The surface this binder covers lies near the C-terminal end of a DUF1893 domain-containing protein from a Thermoanaerobacterales bacterium. It consists of two helical stretches and the loop between them, with hydrophobic side chains set among charged and polar ones.

Target sequence: MSDLEIATKHLIRHGLSIVIVKKGKIIAEDKGKGISPLLGIIDKLGDELSNASLADKVLGKAAVALSLDVGIKRLYGNIVSENAIDYVNTYGDKNIRIEAETVVPFIKNQNQTDMCPVEKLALKLDNINVIKFELRNFLDDKEKCLT

The starting design, a 72-residue minibinder: NNAVEEALRRLARQLEGLMESAGFSKYTIDVEDGRIRVRVWLPEGSEDSPRKIKLFEEIAFALRRRVERIRQ

This is the structural model for those sequences.
Amino acid sequence: MSDLEIATKHLIRHGLSIVIVKKGKIIAEDKGKGISPLLGIIDKLGDELSNASLADKVLGKAAVALSLDVGIKRLYGNIVSENAIDYVNTYGDKNIRIEAETVVPFIKNQNQTDMCPVEKLALKLDNINVIKFELRNFLDDKEKCLT
Amino acid sequence: NNAVEEALRRLARQLEGLMESAGFSKYTIDVEDGRIRVRVWLPEGSEDSPRKIKLFEEIAFALRRRVERIRQ
């Protein structure tokens, strides 16, 4: 059973939002929504994520860009946006694999009324450092609004 | 006002980090009179210049959005 199969089965079985597997072992998992779980895992594990496999409920462009930046080679999304696939095809190397249960034009917000704010934020950006810059600012503003 | 100026100076420090991470070696960031201005110098005739120009355009787009929010 491949690392990606392990991650995907664990994600579904336990109702998680993200699972990361490397060398047959689950090295990270979370059930939080949005991009914050992935950012937290990246902050904590860094280079340990290189050549890992990632399964996620929802993969948009920003999530894929962050994953490729840390060396994740195999990705599964229950829902994957065309923006995410386009990013892999443009900036990924030939060893990158992305799988999807369902492909959608773009990731929608929780209410299904508009584009997900993180997806919208990443639409015009290709450089990972600019994407990270915008994501950090976006999350800081969201924290202020909640308090 | 002082709050806008302070926020722009904080943004300028964050932007310095971004410019370095993006690989720009010759640039300035100035905050004066409630404005922030970024200038870059690119080598002439470099094959890398079109990529750096596109990258600077992305940075400028992000910067404009942040400045608009600071001034609201």

Nothing here is measured: the structures are computed, and every change in binding reflects how a model rates that variant's predicted interface. The starting design, which the model cannot place on the target with confidence, is the current lead until something beats it.

The first step makes Leu55→Ile and Ile59→Trp in the binder's second helix, and due to this pair the predicted interaction is undermined. One substitution moves a branch closer to the backbone and the other adds a bulky ring. Neither version docks convincingly, so there are no contacts to explain the drop, and the starting design stays.

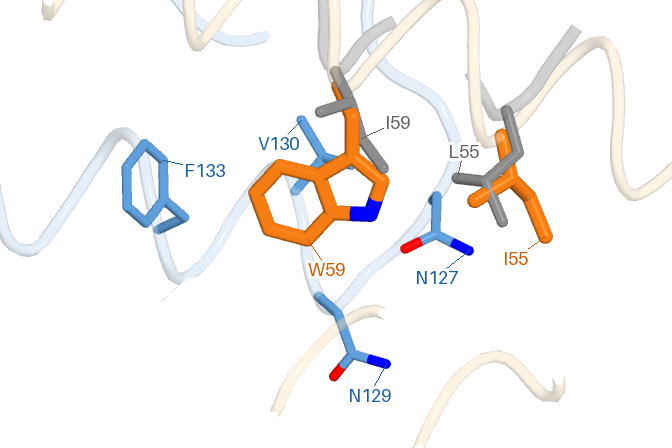
Leu55→Ile and Ile59→Trp with target Asn127, Asn129, Val130 and Phe133, showing old side chains in gray, new ones in orange and target residues in blue. Here and below, any dashes link polar atoms that lie close in one sampled model; some don't hold up in repeat predictions, and the text doesn't count them.

The verdict on Gln14→Arg and Ala22→Thr, both in the first helix, is greatly improved predicted binding. A well-defined complex appears. Arg14 lies against target Phe133, hydrogen-bonds to Asn137 and forms a salt bridge with Asp140, while Thr22 only grazes target Asn127 and Asn129. Arginine suits this spot, since its long stem can cover an aromatic ring while its charged tip reaches polar partners. It looks like the main contributor, though the two arrive together. Both carry forward into the current lead.

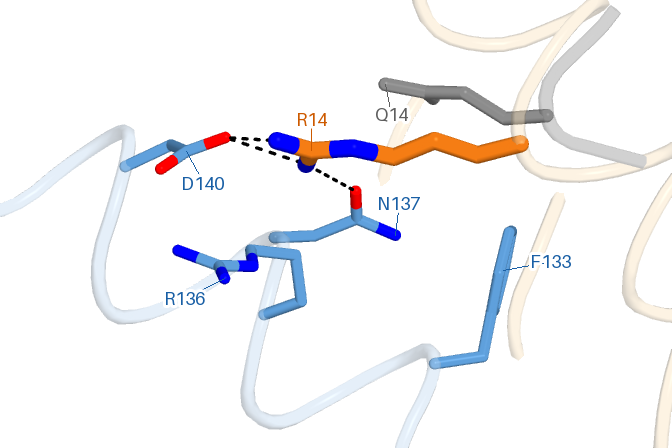
Gln14→Arg with target Phe133, Arg136, Asn137 and Asp140.

With Arg10→Gln and Arg14→Ala in the first helix, plus Leu55→Gln and Arg65→His in the second, the binder may well bind the target less avidly. Gln10 removes a positive charge from beside target Lys144, but Ala14 loses the links to Asn137 and Asp140 and hardly reaches Phe133. Gln55 only brushes target Asn127, where leucine packed. His65 hydrogen-bonds to target Glu134, but gives up arginine's salt bridge there and its hold on Leu121. Binder Phe61 also comes off target Lys124. These losses probably outweigh any relief from repulsion, and the set is dropped.

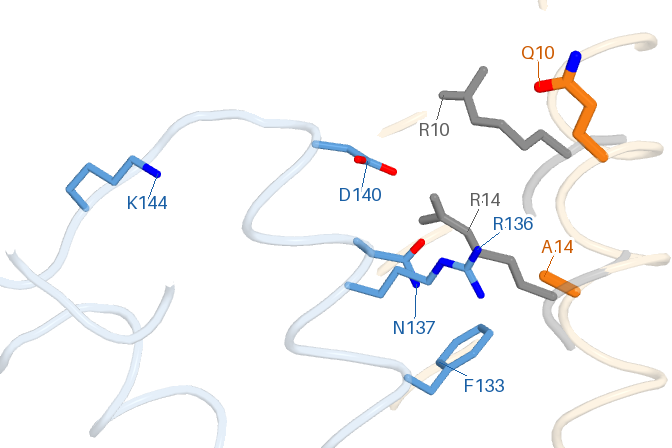
Arg14→Ala and Arg10→Gln with target Phe133, Arg136, Asn137, Asp140 and Lys144.

Leu55→His and Ala62→Ser, in the second helix, likely make this a much looser binder than the current lead. Leu55 had rested on target Asn127 and Ala62 on Phe133 and Glu134, and the variant has no reliable placement. Both substitutions put polar groups where nonpolar ones packed, which may be costly beside the target's phenylalanine ring. Neither is kept.

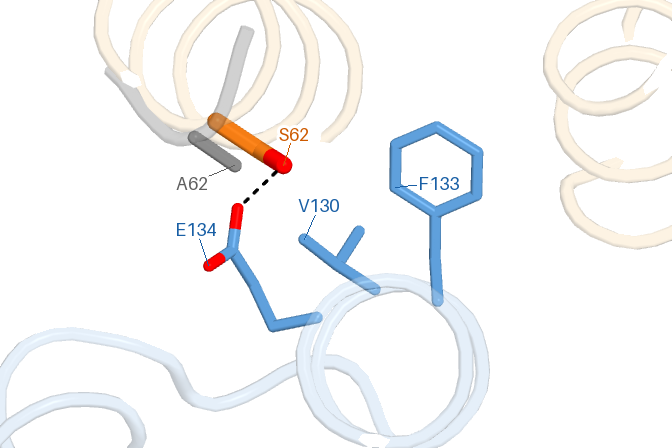
Ala62→Ser with target Val130, Phe133 and Glu134.

Due to Thr22→Ser in the first helix and Phe61→Leu in the second, the modelled interaction is reinforced. Ser22 retains just a light touch on target Asn129. Where Phe61 packed against target Lys124, Leu61 merely skims Lys124 and Leu125. The contacts get lighter, so they do not account for the gain, but both substitutions enter the current lead.

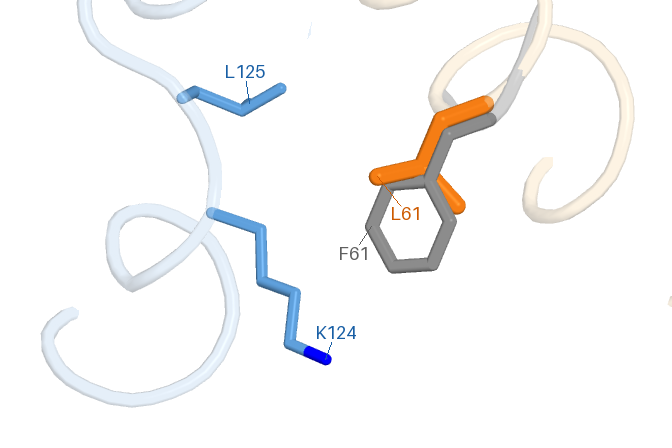
Phe61→Leu with target Lys124 and Leu125.

The verdict on Arg14→Glu and Leu18→Arg, in the first helix, is sharply reduced predicted binding. The model can no longer settle on a complex. Glu14 would bring a negative charge toward target Asp140, formerly arginine's salt-bridge partner. Arg18 would push a charge into the largely hydrophobic patch that leucine covered, made of target Asn129, Val130 and Phe133. Either could be enough, and the current lead stands.

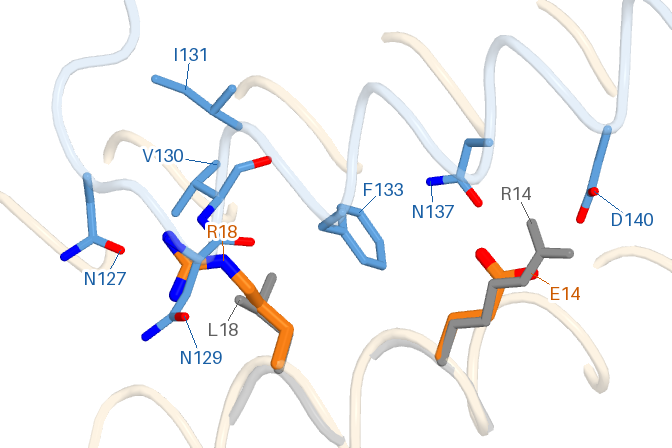
Arg14→Glu and Leu18→Arg, laid onto the earlier design's pose, with target Asn129, Val130, Phe133, Asn137 and Asp140.

With Glu32→Val in the first strand, Asp33→Gly in a loop, and Ala60→Lys and Ala62→Val in the second helix, the binder may well bind the target more avidly. Positions 32, 33 and 60 have no lasting contact with the target before or after. Val62 keeps alanine's packing on target Phe133 and Glu134 and extends it to Leu125, although binder Arg14 stops packing on target Arg136. Better hydrophobic filling at 62 is a plausible cause, but the binder also becomes more positively charged, and the effects cannot be separated. All four carry forward.

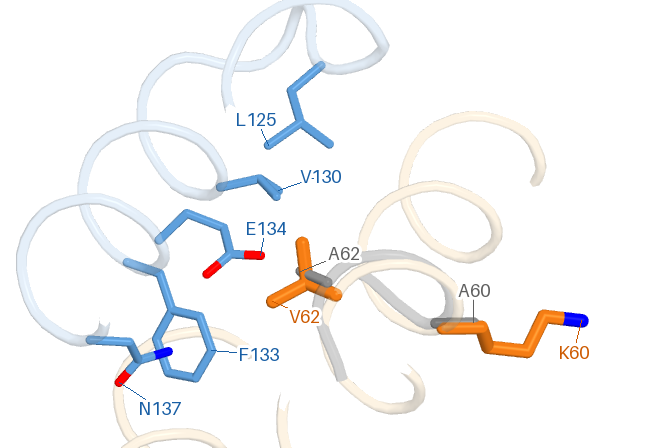
Ala62→Val and Ala60→Lys with target Leu125, Val130, Phe133, Glu134 and Asn137.

Arg10→Phe, Arg14→Glu and Leu18→Val in the first helix, with Leu55→Lys in the second, likely make the binder far looser than the current lead. No dependable pose remains. Phe10 removes the like charge near target Lys144, but Glu14 again sets an acid toward Asp140. Val18 has less reach across target Val130 and Phe133, and Lys55 replaces the leucine on Asn127 with a charged residue. The blame may be shared, and all are discarded.

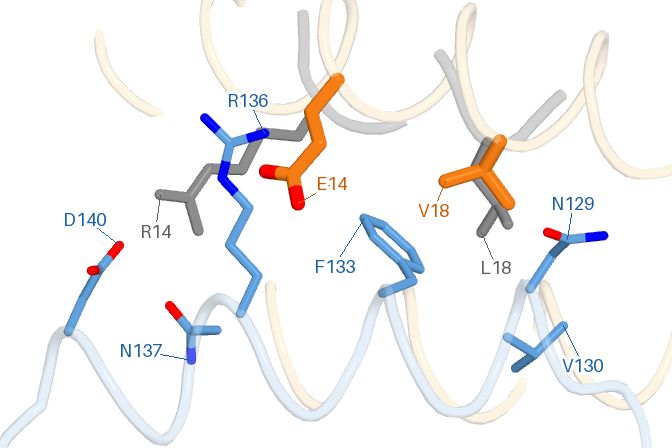
Arg14→Glu and Leu18→Val with target Asn129, Val130, Phe133, Arg136, Asn137 and Asp140.

Due to Arg9→Glu and Gly17→Thr, in the first helix, the predicted interaction is severely undermined. Neither original residue holds a stable contact with the target, so the interface does not explain why the pose is lost. Threonine might crowd its neighbours or disturb the helix, or the charge reversal might matter, but these are guesses. The current lead is unchanged.

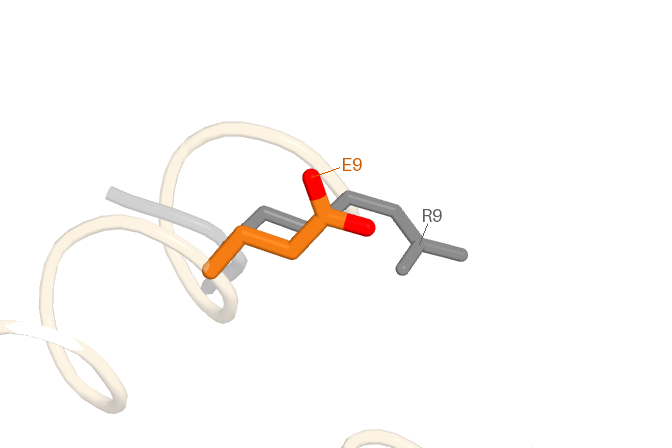
Arg9→Glu, laid onto the earlier design's pose, with no target residue close enough to draw.

The verdict on Ser22→Thr in the first helix and Arg71→Leu in the second is improved predicted binding. The restored threonine lightly touches target Asn127 and Val130 as well as Asn129, while position 71 stays clear of the target. Elsewhere, binder Arg14 packs on target Arg136 again, Ser21 packs on Asn129, and Lys54 gains a hydrogen bond to the backbone of Lys124. This suggests that the whole binder seats a little better. Both are kept, and threonine's return hints that serine was not the source of the earlier gain.

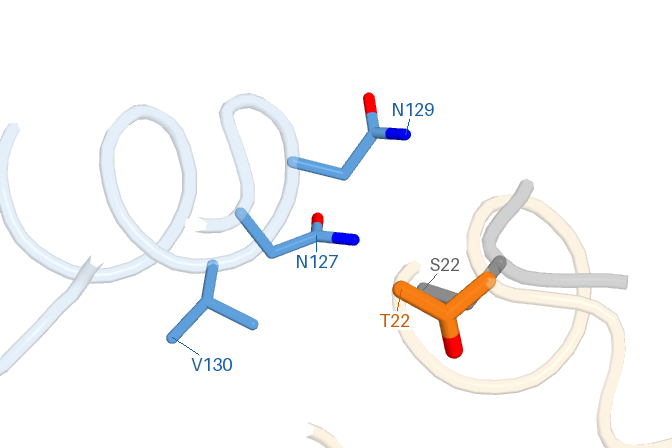
Ser22→Thr with target Asn127, Asn129 and Val130.

With Leu11→Pro and Arg14→Tyr in the first helix, and Arg51→Val and Glu58→Val in the second, the binder may well bind much less avidly. Its placement becomes uncertain. Leu11 only grazed target Phe133 and Arg51 had no regular partner, but proline tends to break a helix. Tyr14 cannot form the salt bridge to target Asp140. Glu58, despite sitting near the like-charged target Asp126, packed on Leu125 and Val130 and hydrogen-bonded to the backbone of Asp126 and Asn127, bonds a valine side chain cannot make. None is retained.

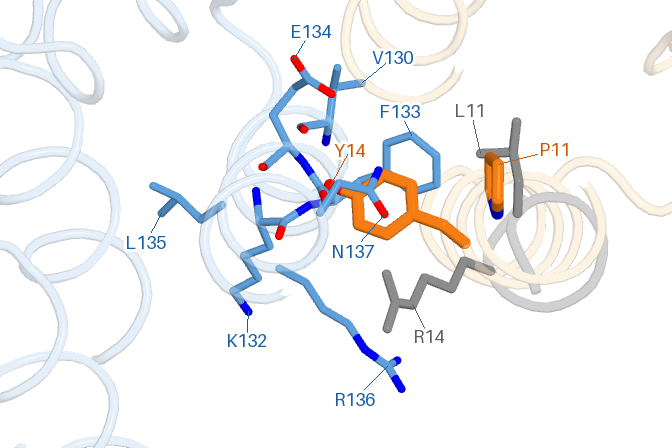
Arg14→Tyr and Leu11→Pro, laid onto the earlier design's pose, with nearby target residues including Phe133, Arg136 and Asn137.

Arg35→Glu in the second strand and Arg69→His in the second helix likely make this a much looser binder than the current lead. Arg69 packed on target Asp141 and formed a salt bridge with it, whereas the shorter, mostly neutral histidine scarcely reaches it. Binder Arg14 also moves off target Arg136, and Ser21 stops packing on Asn129. Position 35 has no steady contact in either version, so any effect of its charge reversal would be indirect. The pair is dropped.

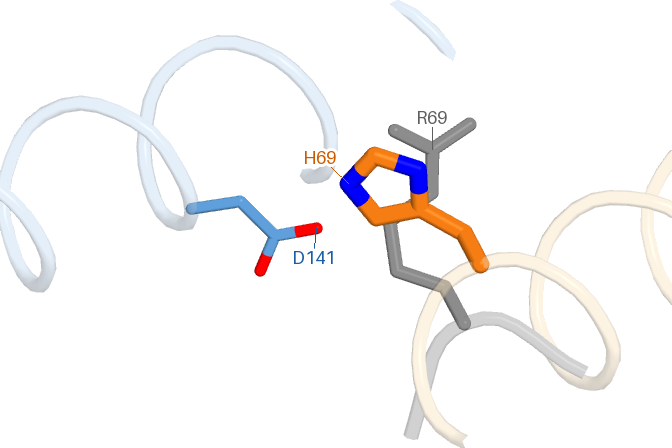
Arg69→His with target Asp141.

Due to Arg10→Met and Ser21→Gly in the first helix, with Val62→Ala and Arg66→His in the second, the computed interaction is badly undermined. The docking is no longer trustworthy. Met10 removes the like charge near target Lys144, but Gly21 lacks the side chain that packed on Asn129, and Ala62 offers less to Leu125, Val130, Phe133 and Glu134. Arg66 bridged target Glu134 and Asp141 while lying on Asn137, a span histidine is unlikely to match. Earlier leads docked with Ala62, so that reversion is probably not the whole cause. The current lead stays.

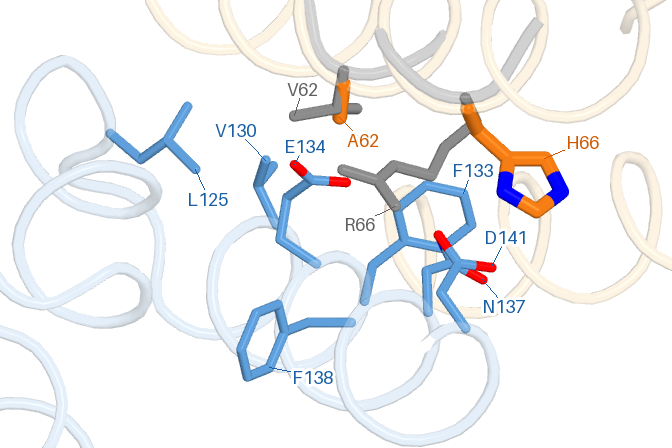
Val62→Ala and Arg66→His, laid onto the earlier design's pose, with target Leu125, Val130, Phe133, Glu134, Asn137 and Asp141.

The verdict on Leu55→Arg and Arg66→Lys, in the second helix, is heavily reduced predicted binding. The model finds no convincing complex. Lysine preserves the charge at 66 but lacks arginine's broad tip, which may be needed to engage target Glu134 and Asp141 together. Arg55 replaces the leucine on target Asn127, so the result could equally come from there. Neither carries forward.

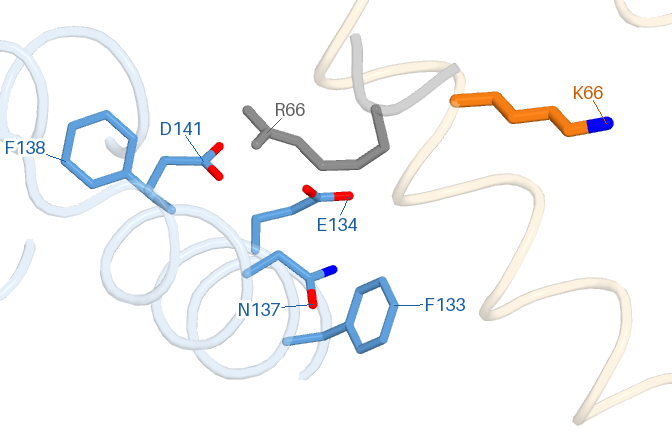
Arg66→Lys with target Phe133, Glu134, Asn137, Phe138 and Asp141.

With Leu18→Phe in the first helix, and Lys54→Gln, Val62→Tyr and Arg65→Leu in the second, the binder may well bind far less avidly. No firm pose survives. Leu18 and Val62 both pack on target Val130 and Phe133, where two aromatic rings may not fit. Gln54 cannot keep lysine's salt bridge to target Asp126, and Leu65 cannot supply arginine's salt bridge to Glu134 or its hydrogen bond to the Leu121 backbone. The set is discarded.

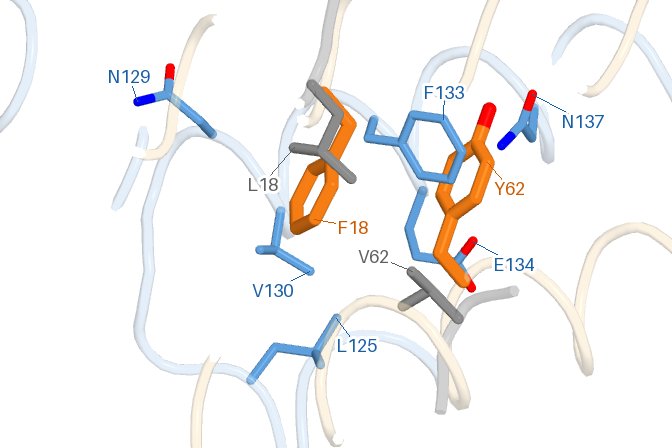
Val62→Tyr and Leu18→Phe, laid onto the earlier design's pose, with target Leu125, Asn129, Val130, Phe133, Glu134 and Asn137.

Lys26→Arg in the first strand and Arg69→His in the second helix likely leave the binder neither tighter nor looser than the current lead, which stays in place. Position 26 remains out of contact. This time His69 packs on target Asp141 and hydrogen-bonds to it in place of the salt bridge. Binder Arg14 and Ser21 lose the same packing as in the earlier His69 variant. Histidine therefore seems tolerable, which points to Arg35→Glu, or its combination with His69, as the cause of that earlier drop.

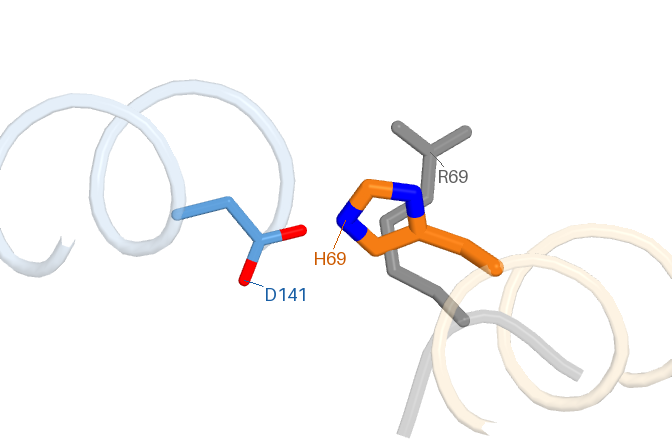
Arg69→His with target Asp141.

The best design overall is the one produced by the Ser22→Thr and Arg71→Leu step. Relative to the start it carries Gln14→Arg, Ala22→Thr, Glu32→Val, Asp33→Gly, Ala60→Lys, Phe61→Leu, Ala62→Val and Arg71→Leu, and it has a confidently modelled interface with far better predicted binding.

Final sequence: NNAVEEALRRLARRLEGLMESTGFSKYTIDVVGGRIRVRVWLPEGSEDSPRKIKLFEEIKLVLRRRVERILQ

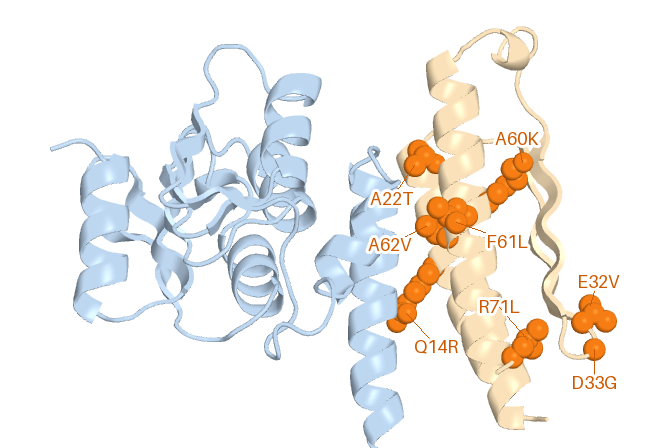
The whole final complex, with the target in pale blue, the binder in pale orange and side chains that differ from the start as orange spheres.

For this target, the predictions favor two helices that lay modest hydrophobic side chains over Leu125, Val130 and Phe133 and surround them with charged and polar contacts. On the binder, Leu18 and Val62 form the centre, with Leu55 on target Asn127, Leu61 on Lys124 and a small Ser21 against Asn129. Arginine is favored at 14, for target Phe133, Asn137 and Asp140, and at 65 and 66, for Glu134 and, from 66, Asp141. Binder Lys54 and Glu58 supply hydrogen bonds to the backbone of the target's loop, and position 69 can meet Asp141 with arginine or apparently histidine.

The predictions disfavor an acid at 14, polar or bulky aromatic residues at 18 and 62, replacing Leu55, proline in the first helix, and trading away the basic residues that face the target's acids. Arginine-to-glutamate swaps also appear in losing variants even at positions that do not touch the target. Since every step combines substitutions, these preferences are better supported as a pattern than at any single position.